Researcher: The target is N-(5'-phosphoribosyl)anthranilate isomerase from Clostridia: MTRIKICGLFRQCDAEYVNQAMPDYAGFVFFEKSHRKVTMQQAAQLREKIHSSIPVAGVFVNAPREQILSLCRAGVIQIVQLHGGESEEYIGGLKALLPGVPIWRAFRVRAPEDLTAAQQSTADLILLDNGYGTGEPFDWSLISGITRPFVLAGGLTPQNIPQAIARFAPYAVDISSGVETERQKDREKILAAVAAAHGAGQENMEKPQNRPERSGQKE

The starting design is a minibinder of 67 residues: EVEYTEEEIEEAAEDFEERLLEVAKQNGGKGKLTRDQFENILDDFLFYYPNDKIEKLFRERFSYFIQ

This is the structural model for those sequences.
């Protein structure tokens, strides 16, 4: 079972779809150039509708620190996801002001140098993004330089999630446009994506003739 | 408010065009995209190049990809 985040919720019905699918994370976008952008008030209304057990990540691009602080302190978001040019010093400052709030950092991966920065980042979790935003995966051989847990993003769909999980065993997959129809969240695609991520790695039917001893006892 | 040099803008434009061509090829090689496809690619690109001038330039230069 692999964790999944459904990102870019902006309509009230999107919260209903997420409550039906029960992903591990949801996401709001606070970047002004995104058609999925929400205001603080819209985000607060969506947060109240989303099941309380689902943490929400706020996605920011070079946002004013006060905006991030206000959203976290109001309980609208539980995770900060940074997508811009935020420095490691900025991350450290944000951690000091928001103890206990996970800071996620996205890295666009085009070359091995991008993986070095991701491996060394002080963010609590890294997100590796192919930067294309469609179904085109980046050069997967580049990931071999990462030994820490990561979120895999960029170009994911319900159909390619199982292969991405089998190849890279990410901590989580992050999907936004891949569960949309006409640039709006699509209930059936969300259900399919969550089922694909949660079902991946559980196809092993096992139970051969031999008597496996504690095969189901783990963790 | 991030400023970009002309070299950075042109590199970004080449990356953007490469992505548009790849998606157009996936549509059966017609060399065209739907508006939704174009807008999704541009939206994602602007996370990494959050600049109004780049957005305007890319819309002017590459809108011919739209069916």
């Amino acid at each position: 079972m692999t964790r999944i985040k459904i990102c870019g919720l902006f309509r009230q019905c999107d919260a209903e779809y997420v409550n039906q699918a029960m992903p591990d994370y949801a996401g709001f976008v606070f970047f002004e150039k995104s058609h999925r952008k929400v205001t603080m008030q819209q985000a607060a209304q969506l947060r109240e509708k989303i099941h309380s057990s689902i943490p929400v990540a706020g996605v920011f691009v070079n946002a004013p620190r006060e905006q991030i602080l206000s959203l976290c302190r109001a309980g609208v978001i539980q995770i900060v996801q940074l997508h811009g040019g935020e420095s490691e010093e900025y991350i450290g400052g944000l951690k000091a002001l928001l103890p206990g709030v996970p800071i996620w950092r996205a890295f666009r991966v085009r070359a091995p140098e991008d993986l070095t920065a991701a491996q060394q980042s002080t963010a609590d979790l890294i997100l590796l993004d192919n930067g294309y935003g469609t179904g085109e995966p980046f050069d997967w051989s580049l990931i071999s330089g990462i030994t820490r847990p990561f979120v895999l993003a960029g170009g994911l769909t319900p159909q390619n999630i199982p292969q991405a999980i089998a190849r890279f065993a990410p901590y989580a997959v992050d999907i936004s446009s891949g569960v949309e129809t006409e640039r709006q969240k699509d209930r059936e695609k969300i259900l399919a994506a969550v089922a694909a991520a949660h079902g991946a790695g559980q196809e092993n039917m096992e139970k051969p003739q031999n008597r496996p001893e504690r095969s189901g006892q783990k963790e | 408010e991030v400023e970009y040099t002309e070299e950075e803008i042109e590199e970004a434009a080449e990356d953007f065009e490469e992505r548009l061509l790849e998606v157009a090829k996936q549509n059966g090689g017609k060399g065209k995209l739907t508006r939704d496809q174009f807008e999704n690619i541009l939206d994602d690109f602007l996370f990494y190049y959050p600049n109004d001038k780049i957005e305007k330039l890319f819309r002017e230069r590459f809108s011919y990809f739209i069916q």

Where do they meet?

Modeller: The binder's second helix lies against a largely hydrophobic patch that includes the target's Phe31, Val59, Val61 and His83. Around it, the target's Lys33, Arg110 and Arg183 pair with acidic binder residues. These structures and all the effects on binding are computed rather than measured, and may be mistaken.

Researcher: In helix 2, the binder's Asp44 only grazes the target's Arg36. Does p.Asp44Met compromise recognition of the target?

Modeller: Yes, predicted recognition is severely compromised, and no reliable bound arrangement emerges. The aspartate's slight contact doesn't explain so large a loss.

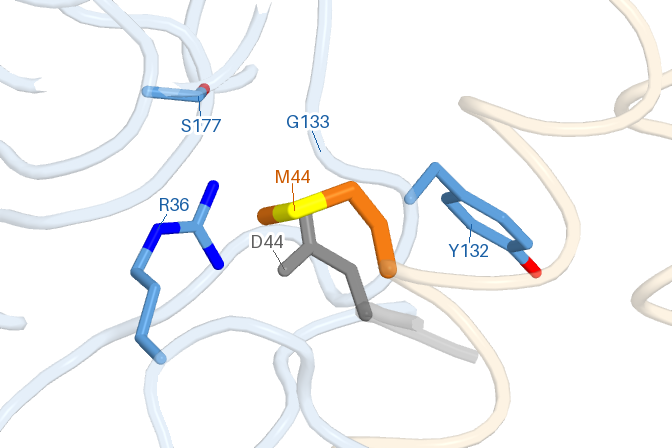
The p.Asp44Met swap, with the old side chain in gray, the new one in orange, and target residues Arg36, Tyr132, Gly133 and Ser177 in blue. Only one of the repeated predictions is pictured each time, with dashes for its possible hydrogen bonds; the text follows the consensus of the predictions, so the two can differ.

Researcher: Leu46, on the same helix, rests against the target's Phe31 and Lys33. How does p.Leu46Tyr affect the thermodynamic favourability of binding?

Modeller: It is predicted to fall sharply. The binder can't be placed with confidence, perhaps because a space that suits leucine cannot take a longer, rigid ring with a polar tip.

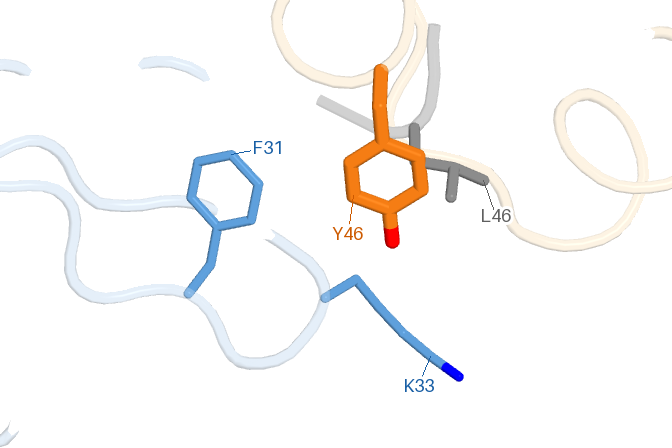
The p.Leu46Tyr swap beside target residues Phe31 and Lys33.

Researcher: Next door, the binder's Phe47 contacts the target's Val29, Phe31, Val59, Val61 and His83. Would the p.Phe47Met variant bind less well than the starting design?

Modeller: No, it is predicted to bind better, and becomes the best design so far. Met47 keeps all those contacts except Val29. Its flexible, nonpolar chain may fit the patch more comfortably than a rigid ring.

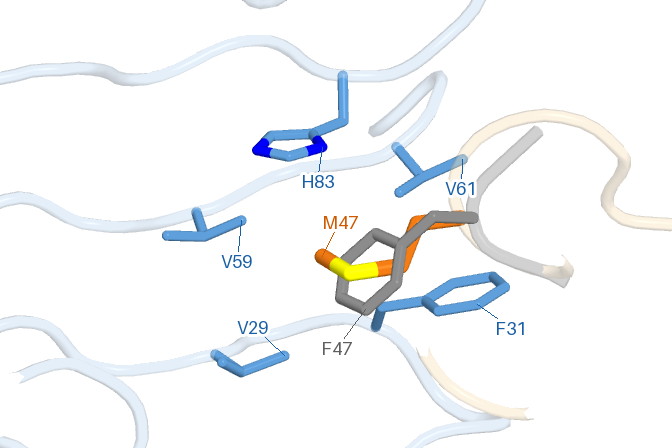
The p.Phe47Met swap among target residues Val29, Phe31, Val59, Val61 and His83.

Researcher: In that design, Asn40 of helix 2 hydrogen-bonds to the target's Arg36 and Arg183 and touches Ser177. Is p.Asn40His deleterious to binding?

Modeller: Yes, strongly so in the prediction, and Asn40 stays. The variant has no dependable pose. Histidine can form hydrogen bonds too, but its ring probably cannot match the smaller amide's geometry.

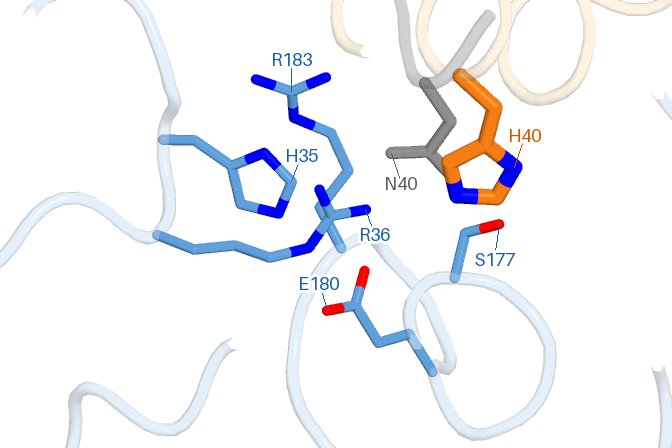
The p.Asn40His swap near target residues Arg36, Ser177 and Arg183.

Researcher: Tyr48 in helix 2 hydrogen-bonds to the target's His83 and Asp129, and lies against Ala106, Arg108 and Asp129. Does p.Tyr48Ser compromise recognition?

Modeller: Yes, modelled recognition suffers, so tyrosine is retained. Ser48 merely brushes the target's Arg108. It still has a hydroxyl, but presumably lacks the reach for those hydrogen bonds and the surface for packing.

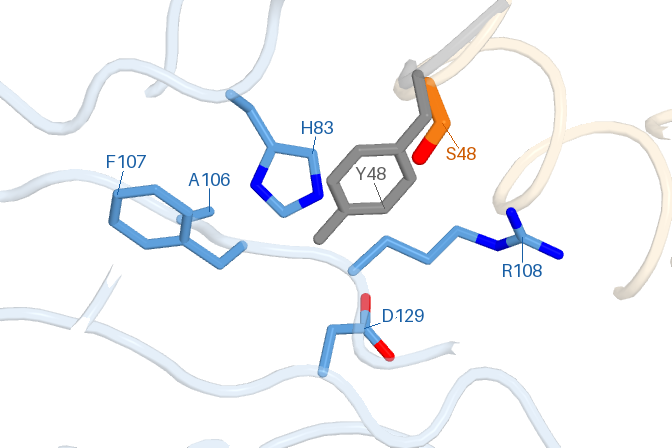
The p.Tyr48Ser swap with target residues His83, Ala106, Arg108 and Asp129.

Researcher: Over in helix 1, the binder's Glu11 makes glancing contact with the target's Arg110. What does p.Glu11Lys do to the favourability of binding?

Modeller: It is essentially unaffected in the prediction, and the swap isn't kept. Lys11 finds no lasting partner, which suggests the position is too peripheral for its charge to matter much.

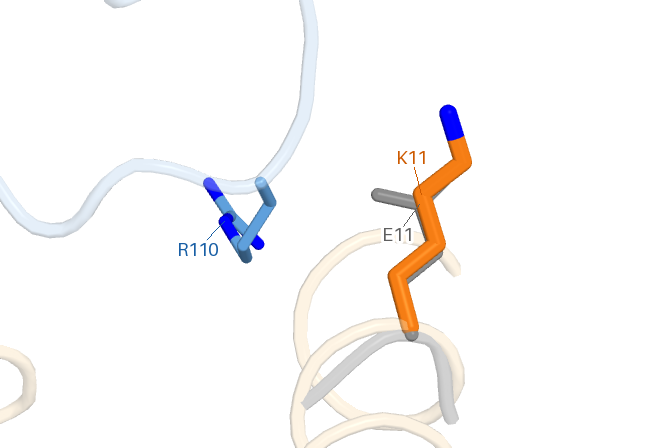
The p.Glu11Lys swap and target residue Arg110.

Researcher: Glu22, also in helix 1, leans on the target's Tyr132. Would the p.Glu22Ala variant bind less well than the best design so far?

Modeller: No, it is expected to bind better, and the swap is carried forward. Both Ala22 and the binder's Gln26 now sit against the target's Thr134. A small, helix-friendly side chain may let helix 1 settle more snugly onto that loop.

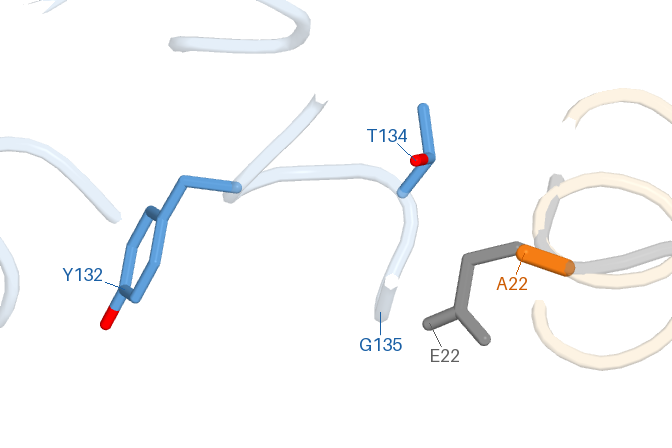
The p.Glu22Ala swap beside target residues Tyr132, Thr134 and Gly135.

Researcher: Asp43 in helix 2 has a hydrogen bond to the target's His35 and a salt bridge with its Arg183. Is p.Asp43Tyr deleterious?

Modeller: Yes, predicted binding is far worse, and the swap is dropped. Tyr43 makes neither interaction and only skims the target's Lys33. The binder's Gln26 and Asn40 lose hydrogen bonds too, so replacing the acid with a bulky ring seems to disturb the wider interface.

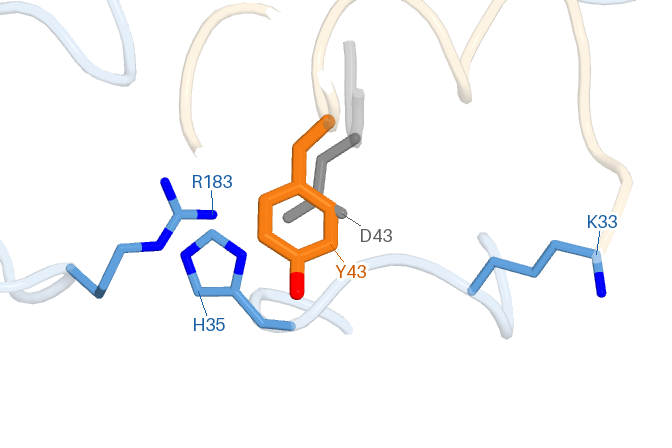
The p.Asp43Tyr swap with target residues Lys33, His35 and Arg183.

Researcher: The binder's Met47 nestles against the target's Phe31, Val59, Val61 and His83. Does p.Met47Thr compromise recognition?

Modeller: Yes, the predicted loss is large, so methionine remains. No convincing complex forms. Threonine is short, branched and partly polar, and probably cannot cover the hydrophobic surface that methionine and phenylalanine both reach.

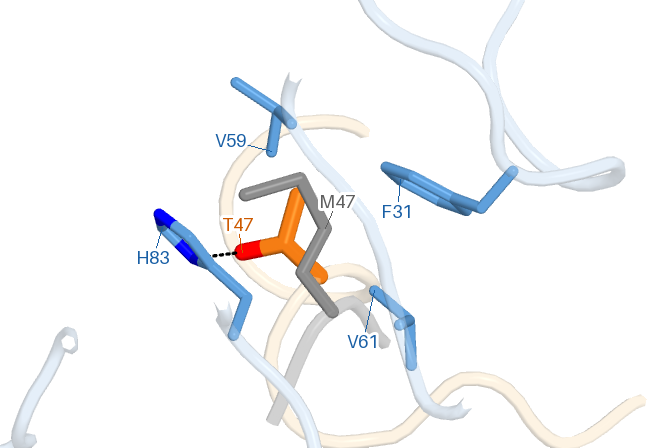
The p.Met47Thr swap among target residues Phe31, Val59, Val61 and His83.

Researcher: Gln26 in helix 1 hydrogen-bonds to the backbone of the target's Gly133 and touches Thr134. How is the favourability of binding affected by p.Gln26His?

Modeller: The computed favourability hardly moves, and Gln26 stays. His26 has no persistent target contact, while the binder's Phe45 gains packing against the target's Arg108. Either that compensates, or the glutamine's contacts contribute little.

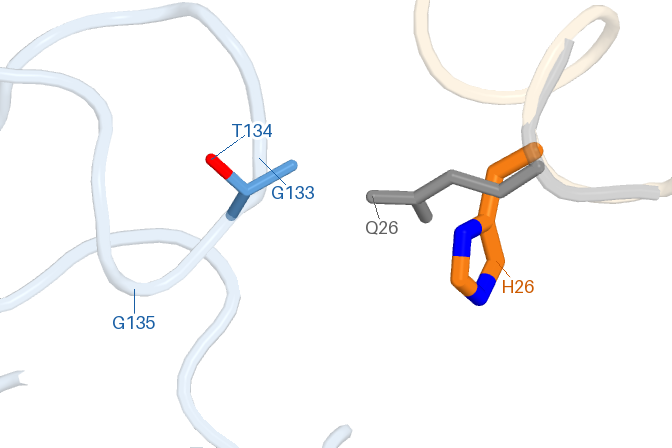
The p.Gln26His swap near target residues Gly133, Thr134 and Gly135.

Researcher: Asp15 in helix 1 forms salt bridges with the target's Arg108 and Arg110. Would the p.Asp15Tyr variant bind less well than the best design so far?

Modeller: Yes, it is predicted to bind less well and is set aside. Tyr15 lies against Arg110 but makes neither salt bridge. The binder's Arg19 and Tyr49 pick up contacts, apparently too little to offset the missing charge and a hydrogen bond lost by its Gln26.

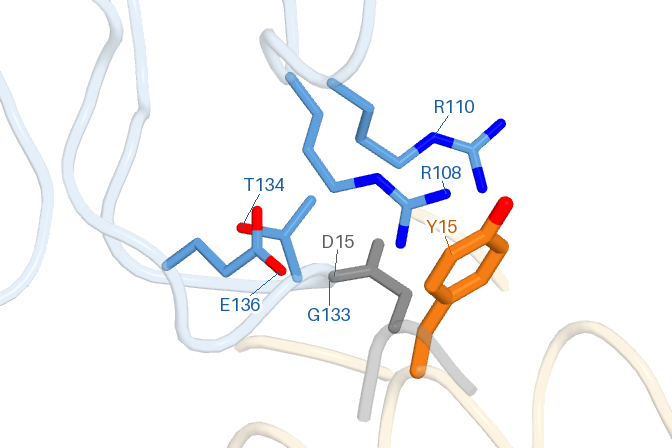
The p.Asp15Tyr swap with target residues including Arg108 and Arg110.

Researcher: Asp36 in helix 2 rests on the target's Arg183. Is p.Asp36Leu deleterious to binding?

Modeller: Yes, it is predicted to be highly deleterious, so Asp36 is kept. Leu36 touches the target's Glu182 and Arg183, and the binder's Asn40 loses its hydrogen bond to the target's Arg36. A greasy side chain may suit these charged neighbours poorly, though the contacts don't account for the size of the drop.

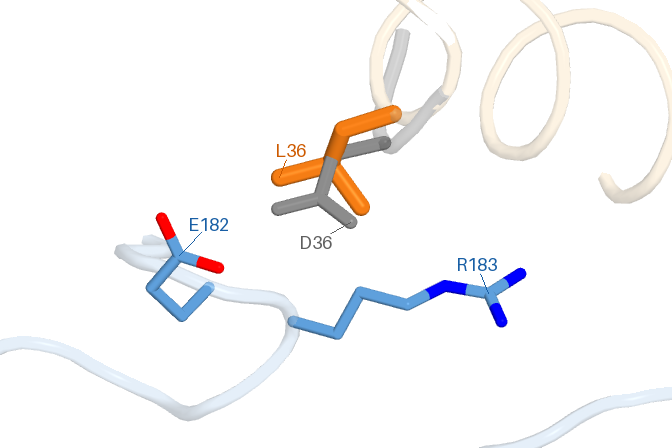
The p.Asp36Leu swap beside target residues Glu182 and Arg183.

Researcher: Back at the binder's Asp43, which pairs with the target's His35 and Arg183, does p.Asp43Glu compromise recognition?

Modeller: No, predicted recognition improves, and this is now the best design so far. Glu43 keeps both interactions, adds a hydrogen bond to the backbone of the target's His35, and packs against Ser34 and His35. The same charge with a longer reach seems to fit better. The bond from the binder's Asn40 to the target's Arg36 disappears here too, so it looks dispensable.

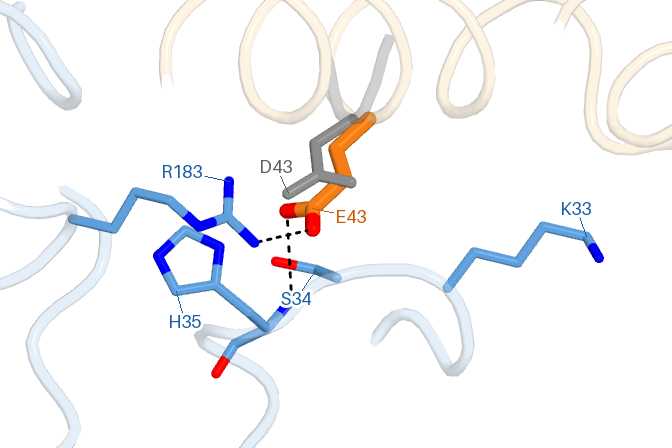
The p.Asp43Glu swap with target residues Lys33, Ser34, His35 and Arg183.

Researcher: Phe45 in helix 2 scarcely reaches the target's Arg108. How does p.Phe45Gln affect the favourability of binding?

Modeller: It is predicted to stay about level, and the swap isn't adopted. Gln45 hydrogen-bonds to Arg108, but that may do little more than replace bonds both groups would make with water.

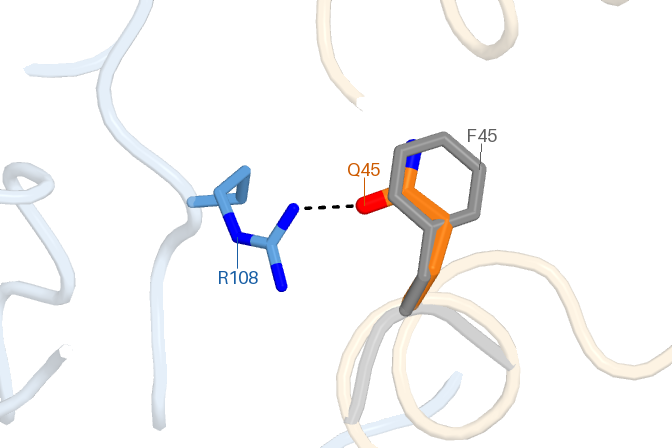
The p.Phe45Gln swap and target residue Arg108.

Researcher: Glu18 in helix 1 has a salt bridge with the target's Arg110. Would the p.Glu18Lys variant bind less well than the best design so far?

Modeller: No, it is expected to bind about as well, and Glu18 stays. Lys18 makes no stable target contact. Arg110 also loses its bridge to the binder's Asp15, but gains a hydrogen bond with the binder's Tyr49, which may soften the loss.

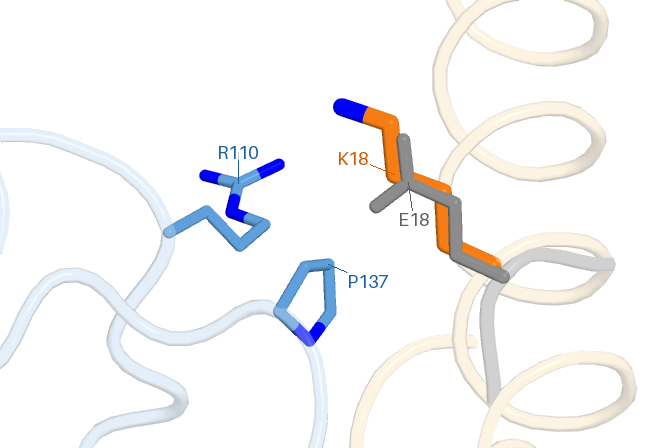
The p.Glu18Lys swap near target residues Arg110 and Pro137.

Researcher: So the binder's Asp15 still bridges the target's Arg108 and Arg110. Is p.Asp15Thr deleterious?

Modeller: Yes, modelled binding weakens, and aspartate is retained. Thr15 makes only faint contact with either arginine. Since both a small and a large uncharged replacement fare worse, the negative charge is probably what counts.

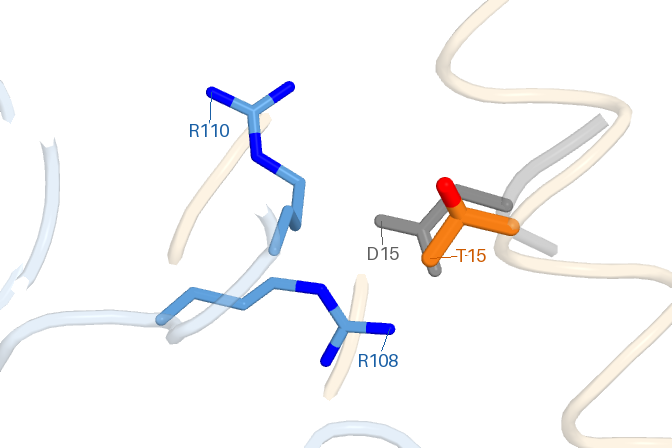
The p.Asp15Thr swap beside target residues Arg108 and Arg110.

Researcher: In helix 3, the binder's Asp52 forms a salt bridge with the target's Lys33. Does p.Asp52Pro compromise recognition?

Modeller: No, predicted recognition is much the same, and the swap isn't taken up. Pro52 has no sustained contact with the target. The binder's Glu55 also pairs with Lys33, which may make this bridge redundant.

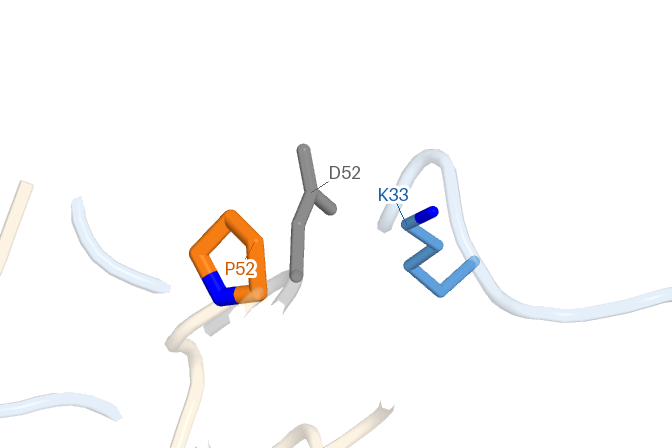
The p.Asp52Pro swap and target residue Lys33.

Researcher: Which design ranks best overall?

Modeller: The one combining p.Phe47Met, p.Glu22Ala and p.Asp43Glu. It is predicted to bind far better than the start, with a confidently modelled interface. Its sequence is: EVEYTEEEIEEAAEDFEERLLAVAKQNGGKGKLTRDQFENILEDFLMYYPNDKIEKLFRERFSYFIQ

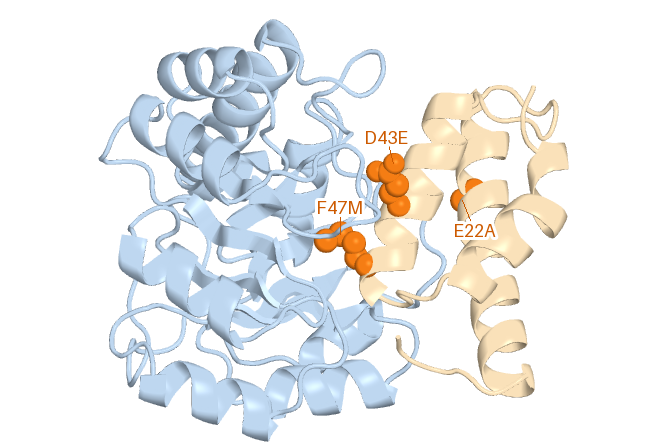
The whole final complex, with the target in pale blue, the binder in pale orange and the side chains that differ from the start as orange spheres.

Researcher: What does this target want from a binder?

Modeller: The predictions favour a hydrophobic centre on helix 2. That means leucine at 46 against the target's Phe31, flexible methionine at 47 against its Phe31, Val61 and His83, and tyrosine at 48 reaching its His83 and Asp129.

Around that centre they favour well-fitted polar groups: glutamate at 43 for the target's His35 and Arg183, with aspartate at 36 and asparagine at 40 beside the same arginine. On helix 1, they prefer an acid at 15 facing the target's Arg108 and Arg110, and a small residue at 22 against its Thr134.

They argue against tyrosine at binder positions 43 or 46, histidine at 40, short polar residues at 47 or 48, and uncharged replacements for the aspartates at 15, 36 and 44, even though the last hardly meets the target. Positions 11, 18, 26, 45 and 52 each tolerate the one swap tried, so gaining or losing a polar contact there need not change predicted binding.